Side-chain changes in a nanobody against an integron-associated effector binding protein

The target is an integron-associated effector binding protein domain-containing protein from Secundilactobacillus paracollinoides, possibly just one domain of it: MFEKEFLTMTPYKIETRDAFTVYAIGTQLSLGNHDFSAIFKEKRTFEKQLKDDGIQAKLDAGATSDLHYAINESYHHKMMYYLGVDADHALTGDEAGRLIEFPAGPYLVVPHAAADVDTLRNELSGTTFGDIIGRLEGYAYVGGPNAVAETGTNDQGLVTGEMLVPLVEQ

The binder starts as this 113-residue nanobody: QVQLVESGGGLVQPGRSLRLSCAASGYILEHLFVAWYRQAPGKQRELVASISDDGITDYADSVKGRFTISRDNGKNTVYLQMNSLKPEDTAVYYCNVPLQGYWGQGTQVTVSS

Modelled complex:
């Protein structure tokens, strides 16, 4: 048997979405890191800290869905990373907490499954921004929050999710 | 296909200048955080310069006063102007939007007598 399945191009679609809001805790990423593996380690360390400090449990308790969002955004001169849940109000008292509004409009949606959540996020980010987005006709990413929404586990035990990128028509 | 493409590298003598370009498709760079990195043989990749979503620039100490990052929104392009080049600036130079987790081919800059 051949190993063709991991070489298959990731499917994507463009969908119009209503606006939605995520309550998330943010951290500033270091631009001084040597490579993306250092940035990914910084993201993993942040996630572990939220879990260890009981903050993720507070988010989960107040969430209006089971989705977990990992959000990237250039925001107020900073390269920001957020971890959050669906909510329309603050779920914690943290200064780093923010209600992030995802605008209504067209979205690039890239579904994926991977062995764990870190792999899911890294592969979706790399495939989306390293390949798919340059192939879109009539649309562009202009900034604003982009997210990987973790959606669950499939029948093979893989973690599932979607990259969500707000687009503008050109 | 092509997302962020670096160009403008070459072989130059010390003290000379080069301007690198980072052109994009699928991205509108006007409001994105864009950074230049470089990697010399046998070294780890290092941040050189950045331009924020609202135009704030920052530089590594080793290049301050010699390099300038800028953005031309009409051409959807970010530039790195490199003046007073030194042999230690020899590297492959990469641009990216730092949150995306990929690297392009880069452009080679070689500063040698």
């Amino acid at each position: 048997m051949f190993e063709k399945e991991f070489l298959t191009m990731t499917p994507y679609k463009i969908e119009t979405r209503d606006a939605f809001t995520v309550y998330a805790i943010g951290t500033q990423l270091s631009l001084g890191n040597h490579d993306f593996s250092a940035i990914f380690k910084e993201k993993r360390t942040f996630e572990k800290q939220l879990k260890d400090d009981g903050i993720q449990a507070k988010l989960d308790a107040g969430a209006t869905s089971d989705l977990h969002y990992a959000i990237n955004e250039s925001y107020h001169h900073k390269m920001m990373y957020y971890l959050g849940v669906d909510a329309d109000h603050a779920l914690t008292g943290d200064e780093a907490g923010r209600l992030i509004e995802f605008p209504a409009g067209p979205y690039l949606v890239v579904p994926h499954a991977a062995a764990d959540v870190d792999t899911l996020r890294n592969e979706l980010s790399g495939t989306t921004f390293g390949d798919i987005i340059g192939r879109l006709e009539g649309y562009a990413y202009v900034g604003g929050p982009n997210a990987v929404a973790e959606t669950g586990t499939n029948d093979q035990g893989l973690v599932t999710g979607e990259m969500l990128v707000p687009l503008v028509e050109q | 296909q092509v997302q962020l493409v670096e160009s403008g590298g070459g072989l130059v003598q010390p003290g000379r200048s080069l301007r690198l370009s980072c052109a994009a498709s699928g991205y509108i760079l006007e409001h994105l955080f864009v950074a230049w990195y470089r990697q010399a043989p046998g070294k780890q990749r290092e941040l050189v310069a950045s331009i924020s979503d609202d135009g704030i620039t920052d530089y590594a100490d080793s290049v301050k006063g010699r390099f300038t990052i800028s953005r031309d929104n009409g051409k959807n392009t970010v530039y790195l102007q490199m003046n007073s080049l030194k042999p230690e600036d020899t590297a492959v130079y990469y641009c990216n939007v730092p949150l995306q987790g990929y690297w392009g081919q880069g452009t080679q800059v070689t500063v040698s007598s």

Residues are numbered sequentially along each chain, not by an antibody scheme. All structures and outcomes here come from computation, not from measured binding.

The site combines helices, strands and loops. The binder's CDR1 lies along the target's A140 to V142 and reaches toward F129 and I133. CDR2 gathers around the target's S74 and H77. CDR3 meets the target's L31, N72, M79 and the helix bearing S125 and F129, while the framework touches L31, F36 and R135. Each variant is built on the current lead, initially the starting sequence, and compared with it.

The first variant carries L32→D in CDR1, and predicted binding is much stronger. Leucine rests against the target's Y141, whereas aspartate hydrogen bonds to the target's S74. The binder's H31 also gains contact with the target's V142 and G143, although its G26 and Y27 lose hydrogen bonds. The gain may reflect this resettling of the loop as much as the new polar pair. This variant becomes the current lead.

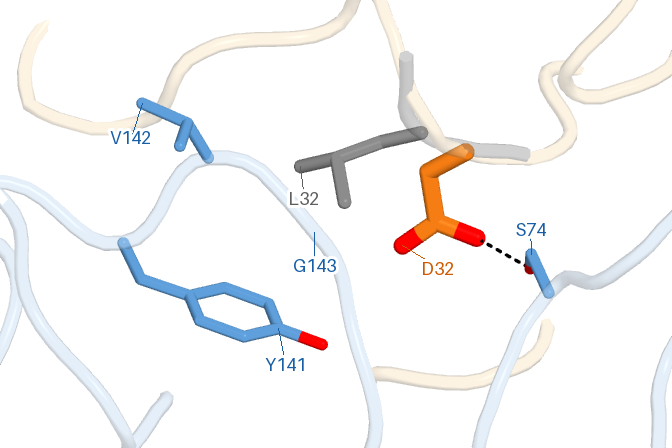
L32→D with target S74, Y141, V142 and G143, showing the old side chain in gray, the new one in orange and target residues in blue. In every panel, a dashed line is a polar contact in that particular model; the text follows the consensus of the predictions, so the two can differ.

Next door in CDR1, H31→T is predicted to destabilize the complex. Threonine still touches the target's V142 and G143 but loses histidine's hydrogen bond to the V142 backbone, perhaps because it is too short to reach in this pose. H31 stays.

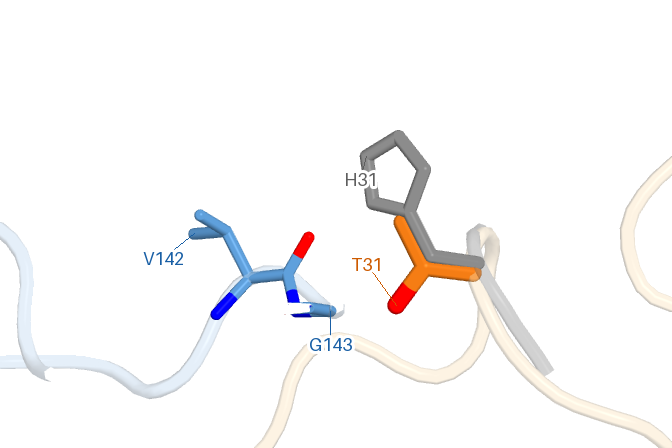
H31→T beside target V142 and G143.

With D54→N in CDR2, the modelled interaction gets much weaker. Aspartate touches the target's H76 and hydrogen bonds to both the backbone and side chain of H77. Asparagine merely lies against H77, and the binder's D53 loses contacts too. As the two side chains are similar in size, the histidine-rich turn probably favors the carboxylate itself, which is kept.

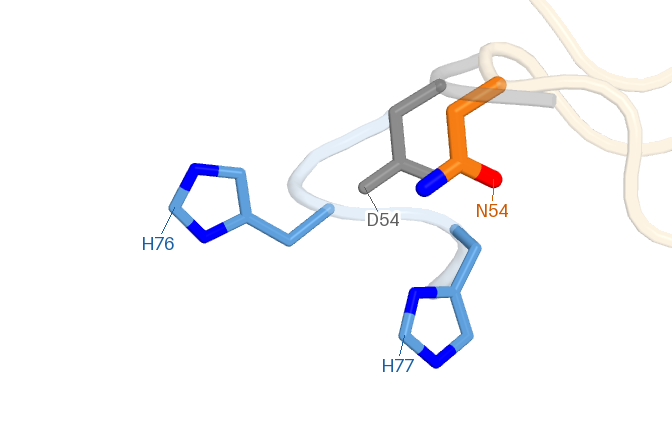
D54→N beside target H76 and H77.

I28→V in CDR1 is predicted to be tolerated, with no clear gain. Isoleucine only grazes the target's A140 to V142 in this lead, and valine settles against V142. One carbon seems to matter little here, and the lead is unchanged.

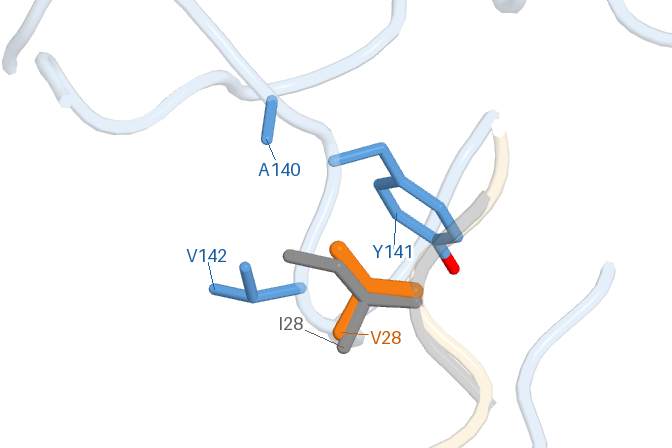
I28→V with target A140, Y141 and V142.

The CDR3 change L99→I is expected to reduce affinity sharply. Leucine lies against the target's N72 and E73, and isoleucine against N72 and M79. That exchange hardly explains so large a loss, though branching closer to the backbone may disturb the loop's fit. Leucine remains.

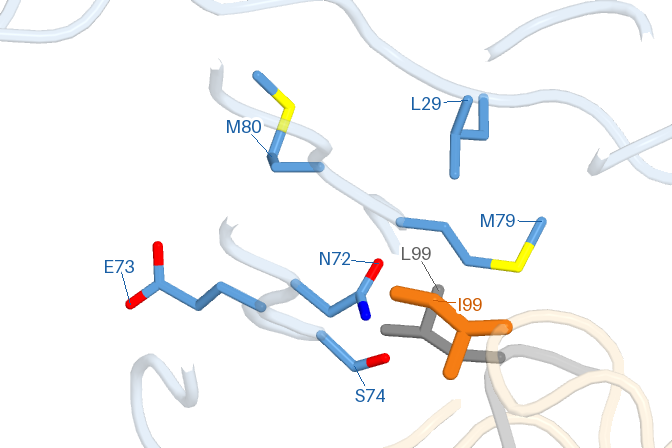
L99→I among target L29, N72, E73, S74, M79 and M80.

Combining S50→D in CDR2 with Y102→P in CDR3 is predicted to be very damaging. In the lead, serine just brushes the target's L31, while tyrosine contacts the target's F129 and hydrogen bonds to its backbone. The variant cannot be placed reliably on the target. A charge near a leucine or a proline constraining the loop could be responsible, and neither is carried forward.

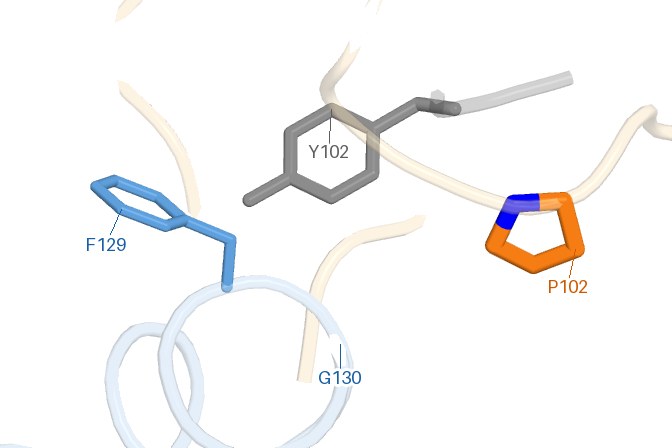
Y102→P near target F129 and G130, with the variant laid onto the earlier design's pose.

F33→L in CDR1, together with I56→H in CDR2, leaves predicted binding about the same. Phenylalanine spans the target's S74, H77, K78 and M79, while leucine contacts L31 and M79. Histidine lies against the target's H77, as isoleucine does. A smaller hydrophobic residue appears adequate at 33 in this pairing, but the lead stands.

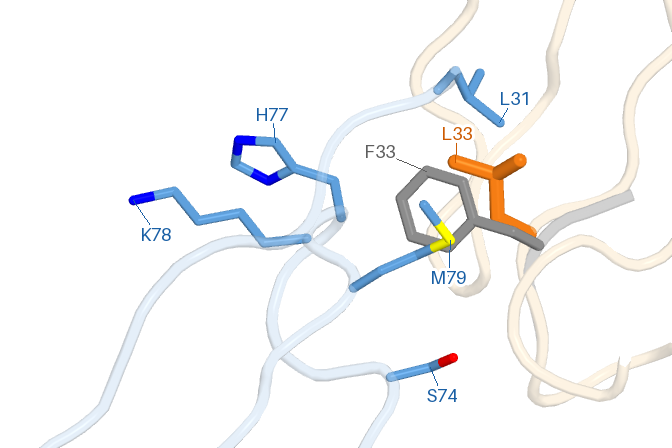
F33→L with target L31, S74, H77, K78 and M79.

Predicted binding is far weaker with Q100→I in CDR3. Glutamine lies against the target's F129, and with isoleucine no dependable binding arrangement emerges. An aromatic neighbor evidently does not guarantee that a hydrophobic residue will suit, and glutamine's flexibility or polar tip may be needed. Q100 stays.

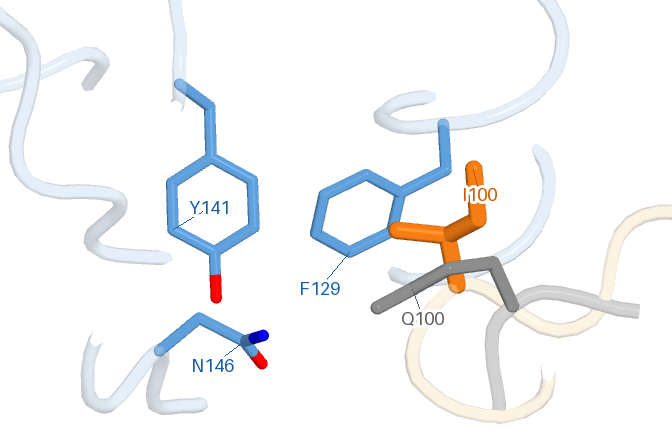
Q100→I near target F129, Y141 and N146.

Back at position 99 in CDR3, L99→G is predicted to destabilize the complex severely. The binder adopts a different pose, in which glycine only skims the target's N33 and H34 and leucine's contacts with N72 and E73 are gone. Taken with the isoleucine result, this suggests that both leucine's bulk and its shape matter, and it is retained.

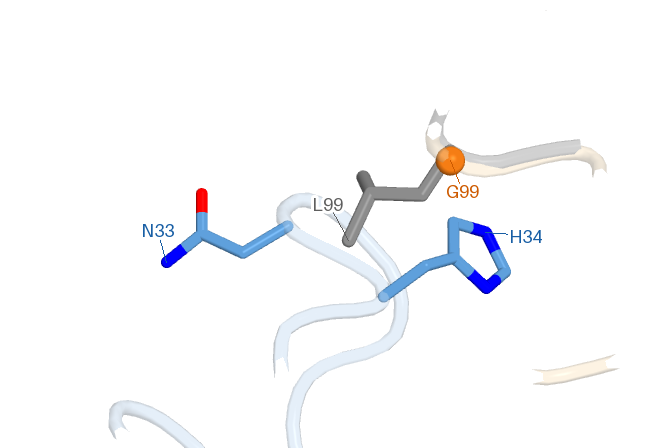
L99→G near target N33 and H34, with the old binder laid onto the new pose.

D53→E in CDR2 is expected to enhance affinity. Both acids contact the target's S74 and Y75 and hydrogen bond to the backbone of H76 and H77. Elsewhere, the binder's Q1 gains a backbone hydrogen bond with the target's G134, and its D54 loses touch with H76. The contacts give no clear explanation, though the longer side chain may reach the same partners with less strain. E53 joins D32 in the current lead.

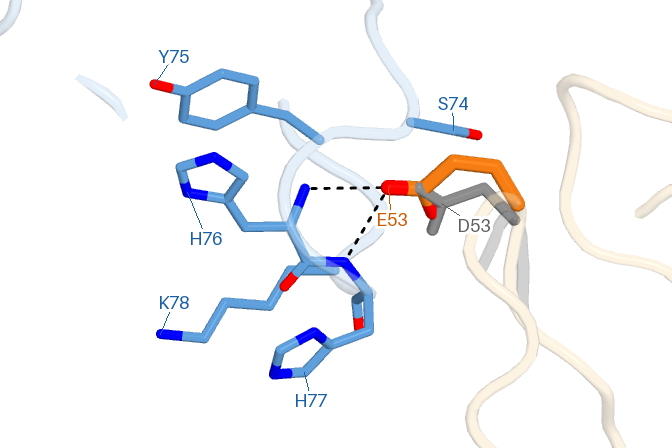
D53→E beside target S74 through K78.

When Y27→K in CDR1 accompanies Y102→K in CDR3, the modelled interaction gets far weaker. Both tyrosines lie against the target's F129, with Y27 also touching Y141. Neither lysine holds a lasting contact, and the binder sits differently. Flexible, charged chains probably suit this aromatic patch poorly, although the blame cannot be divided between them. Both tyrosines stay.

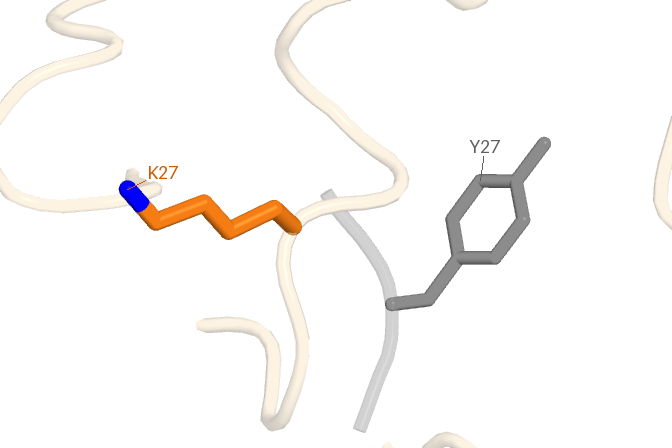
Y27→K, with the old binder laid onto the new pose and no target residue close enough to be drawn.

P98→N in CDR3 makes little difference to predicted binding. Proline touches the target's L31 and M79, and asparagine keeps only M79. The pose shifts, so that the binder's G26 regains its backbone hydrogen bond with the target's Y141 while its H31 lets go of V142. Gains and losses seem to cancel, and the lead is unchanged.

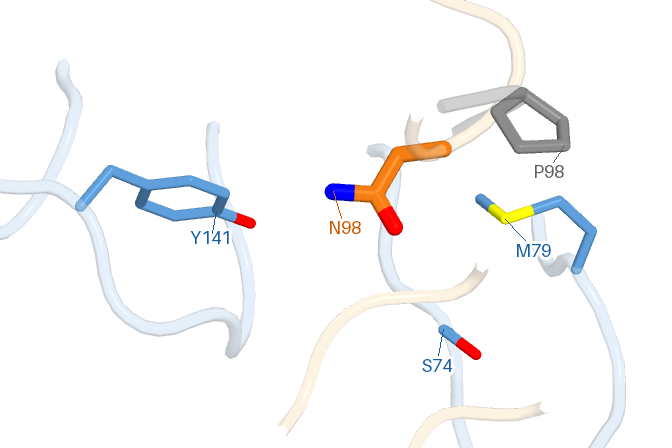
P98→N with target S74, M79 and Y141, the old binder laid onto the new pose.

I56→F in CDR2 is predicted to be neutral. The ring rests against the target's H77 just as isoleucine does, suggesting that this contact is undemanding about shape. The change is not adopted.

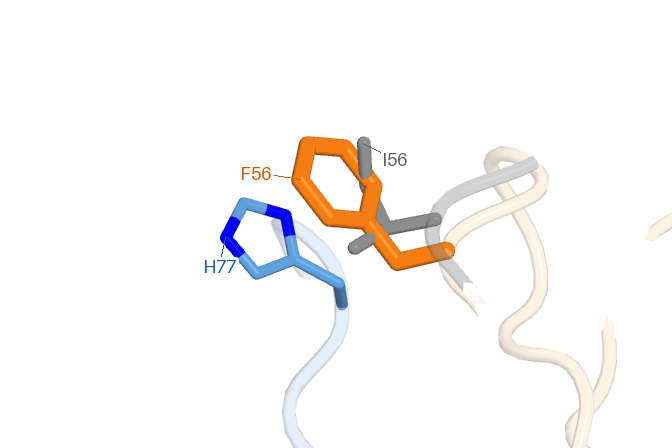
I56→F beside target H77.

Pairing D32→L in CDR1 with P98→N in CDR3 is predicted to be advantageous. In a shifted pose, the restored leucine gives up aspartate's hydrogen bond to the target's S74 and lies along Y141, V142 and G143. Asparagine keeps contact with the target's M79 and now hydrogen bonds to Y141. Since P98→N alone is neutral, leucine appears to be the better residue once N98 is present, although aspartate is favored in the starting sequence. The best choice at 32 thus seems to depend on its surroundings. Both changes enter the current lead, alongside E53.

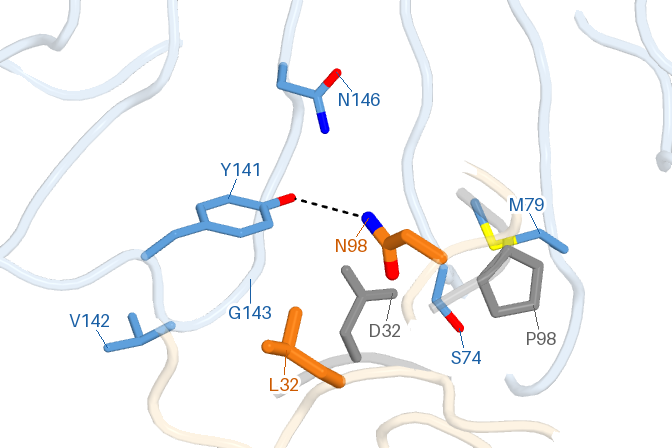
P98→N and D32→L with target S74, M79, Y141, V142, G143 and N146, the old binder laid onto the new pose.

Predicted binding is weaker with G101→T in CDR3. Glycine forms a backbone hydrogen bond with the target's S125. Threonine loses it and touches the target's F36 and F40 instead, while the binder's L99 and Q100 each lose a contact. A side chain here may push the loop off the helix, so glycine stays.

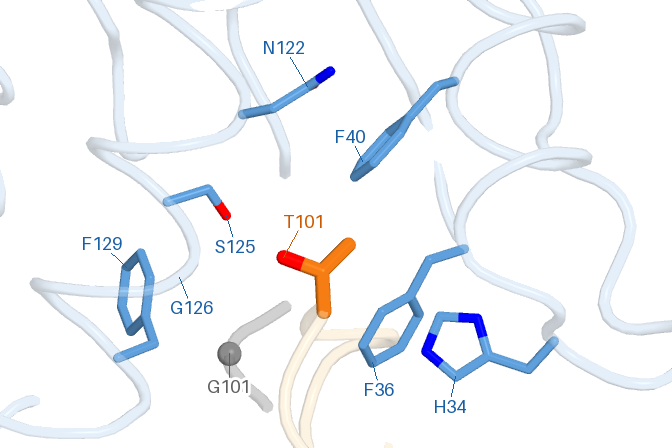
G101→T among target H34, F36, F40, N122, S125, G126 and F129.

S52→L in CDR2 is expected to reduce affinity. Both residues touch the target's H77, but distant hydrogen bonds disappear, from the binder's G101 and Y102 to the target's S125 and T127. The extra bulk may tilt the binder enough to loosen CDR3. Serine is kept.

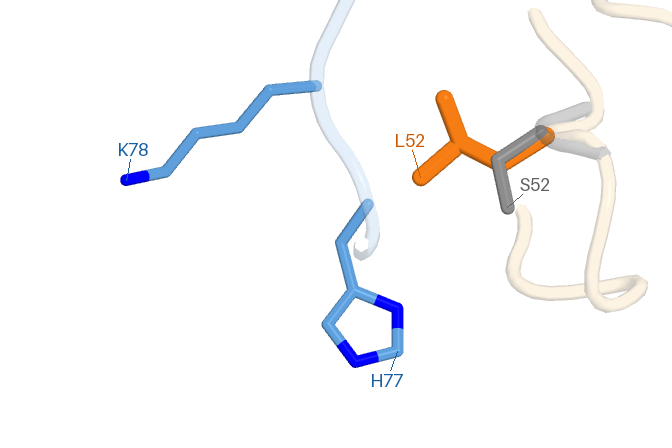
S52→L beside target H77 and K78.

Y27→I in CDR1 with I56→H in CDR2 is predicted to be tolerated, without improvement. Tyrosine contacts the target's F129, I133 and Y141 and hydrogen bonds to the F129 backbone, whereas isoleucine keeps only I133. Histidine again lies against the target's H77. In this pairing, a plain hydrophobic contact at 27 seems sufficient. The lead stands.

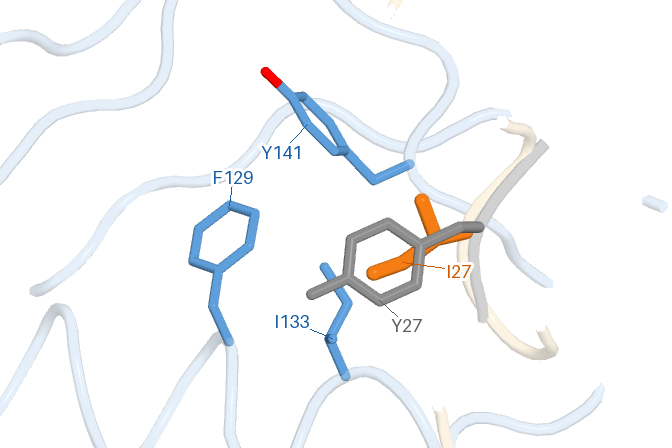
Y27→I with target F129, I133 and Y141.

With G101→I in CDR3, the modelled interaction gets weaker. Isoleucine touches the target's F36, F40, N122, S125 and G126, yet like threonine it forfeits the backbone hydrogen bond to S125 and costs the binder's L99 and Q100 contacts. More touching surface apparently cannot replace glycine's close approach, and the change is dropped.

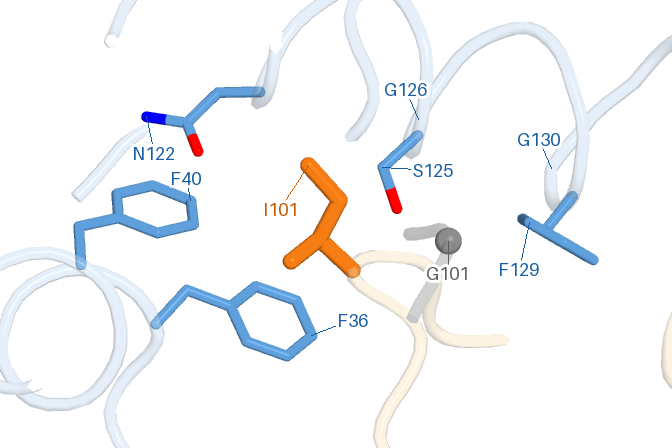
G101→I among target F36, F40, N122, S125, G126, F129 and G130.

The best design overall differs from the start only by D53→E and P98→N, position 32 having returned to leucine. Its predicted binding is much stronger than at the start, and its interface is modelled with confidence: QVQLVESGGGLVQPGRSLRLSCAASGYILEHLFVAWYRQAPGKQRELVASISEDGITDYADSVKGRFTISRDNGKNTVYLQMNSLKPEDTAVYYCNVNLQGYWGQGTQVTVSS

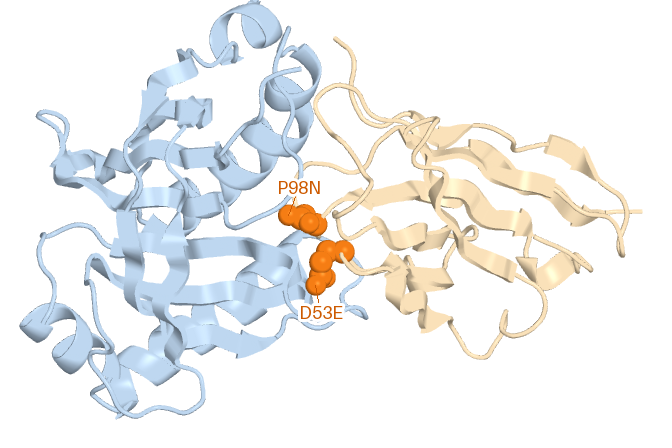
The final complex, with the target in pale blue, the binder in pale orange and the side chains that differ from the start as orange spheres.

Against this target, the predictions favor acidic residues in CDR2, with E53 and D54 hydrogen bonding to the target's S74 to H77 stretch and a small S52 beside them. In CDR3 they favor L99 against the target's L29, I39 and M79, Q100 hydrogen bonding to S125 and N146, and G101 letting the backbone meet S125. The binder's L32 and N98 are favored as a pair around the target's Y141.

Binder positions 28, 33 and 56 appear more forgiving, and 27 accepts isoleucine in the pairing tried. Y102 is worth keeping against the target's helix, though it is only ever changed alongside another residue. The predictions argue against neutralizing D54, enlarging 52 or 101, putting isoleucine at 99 or 100, removing the side chain at 99, and placing lysines at both 27 and 102.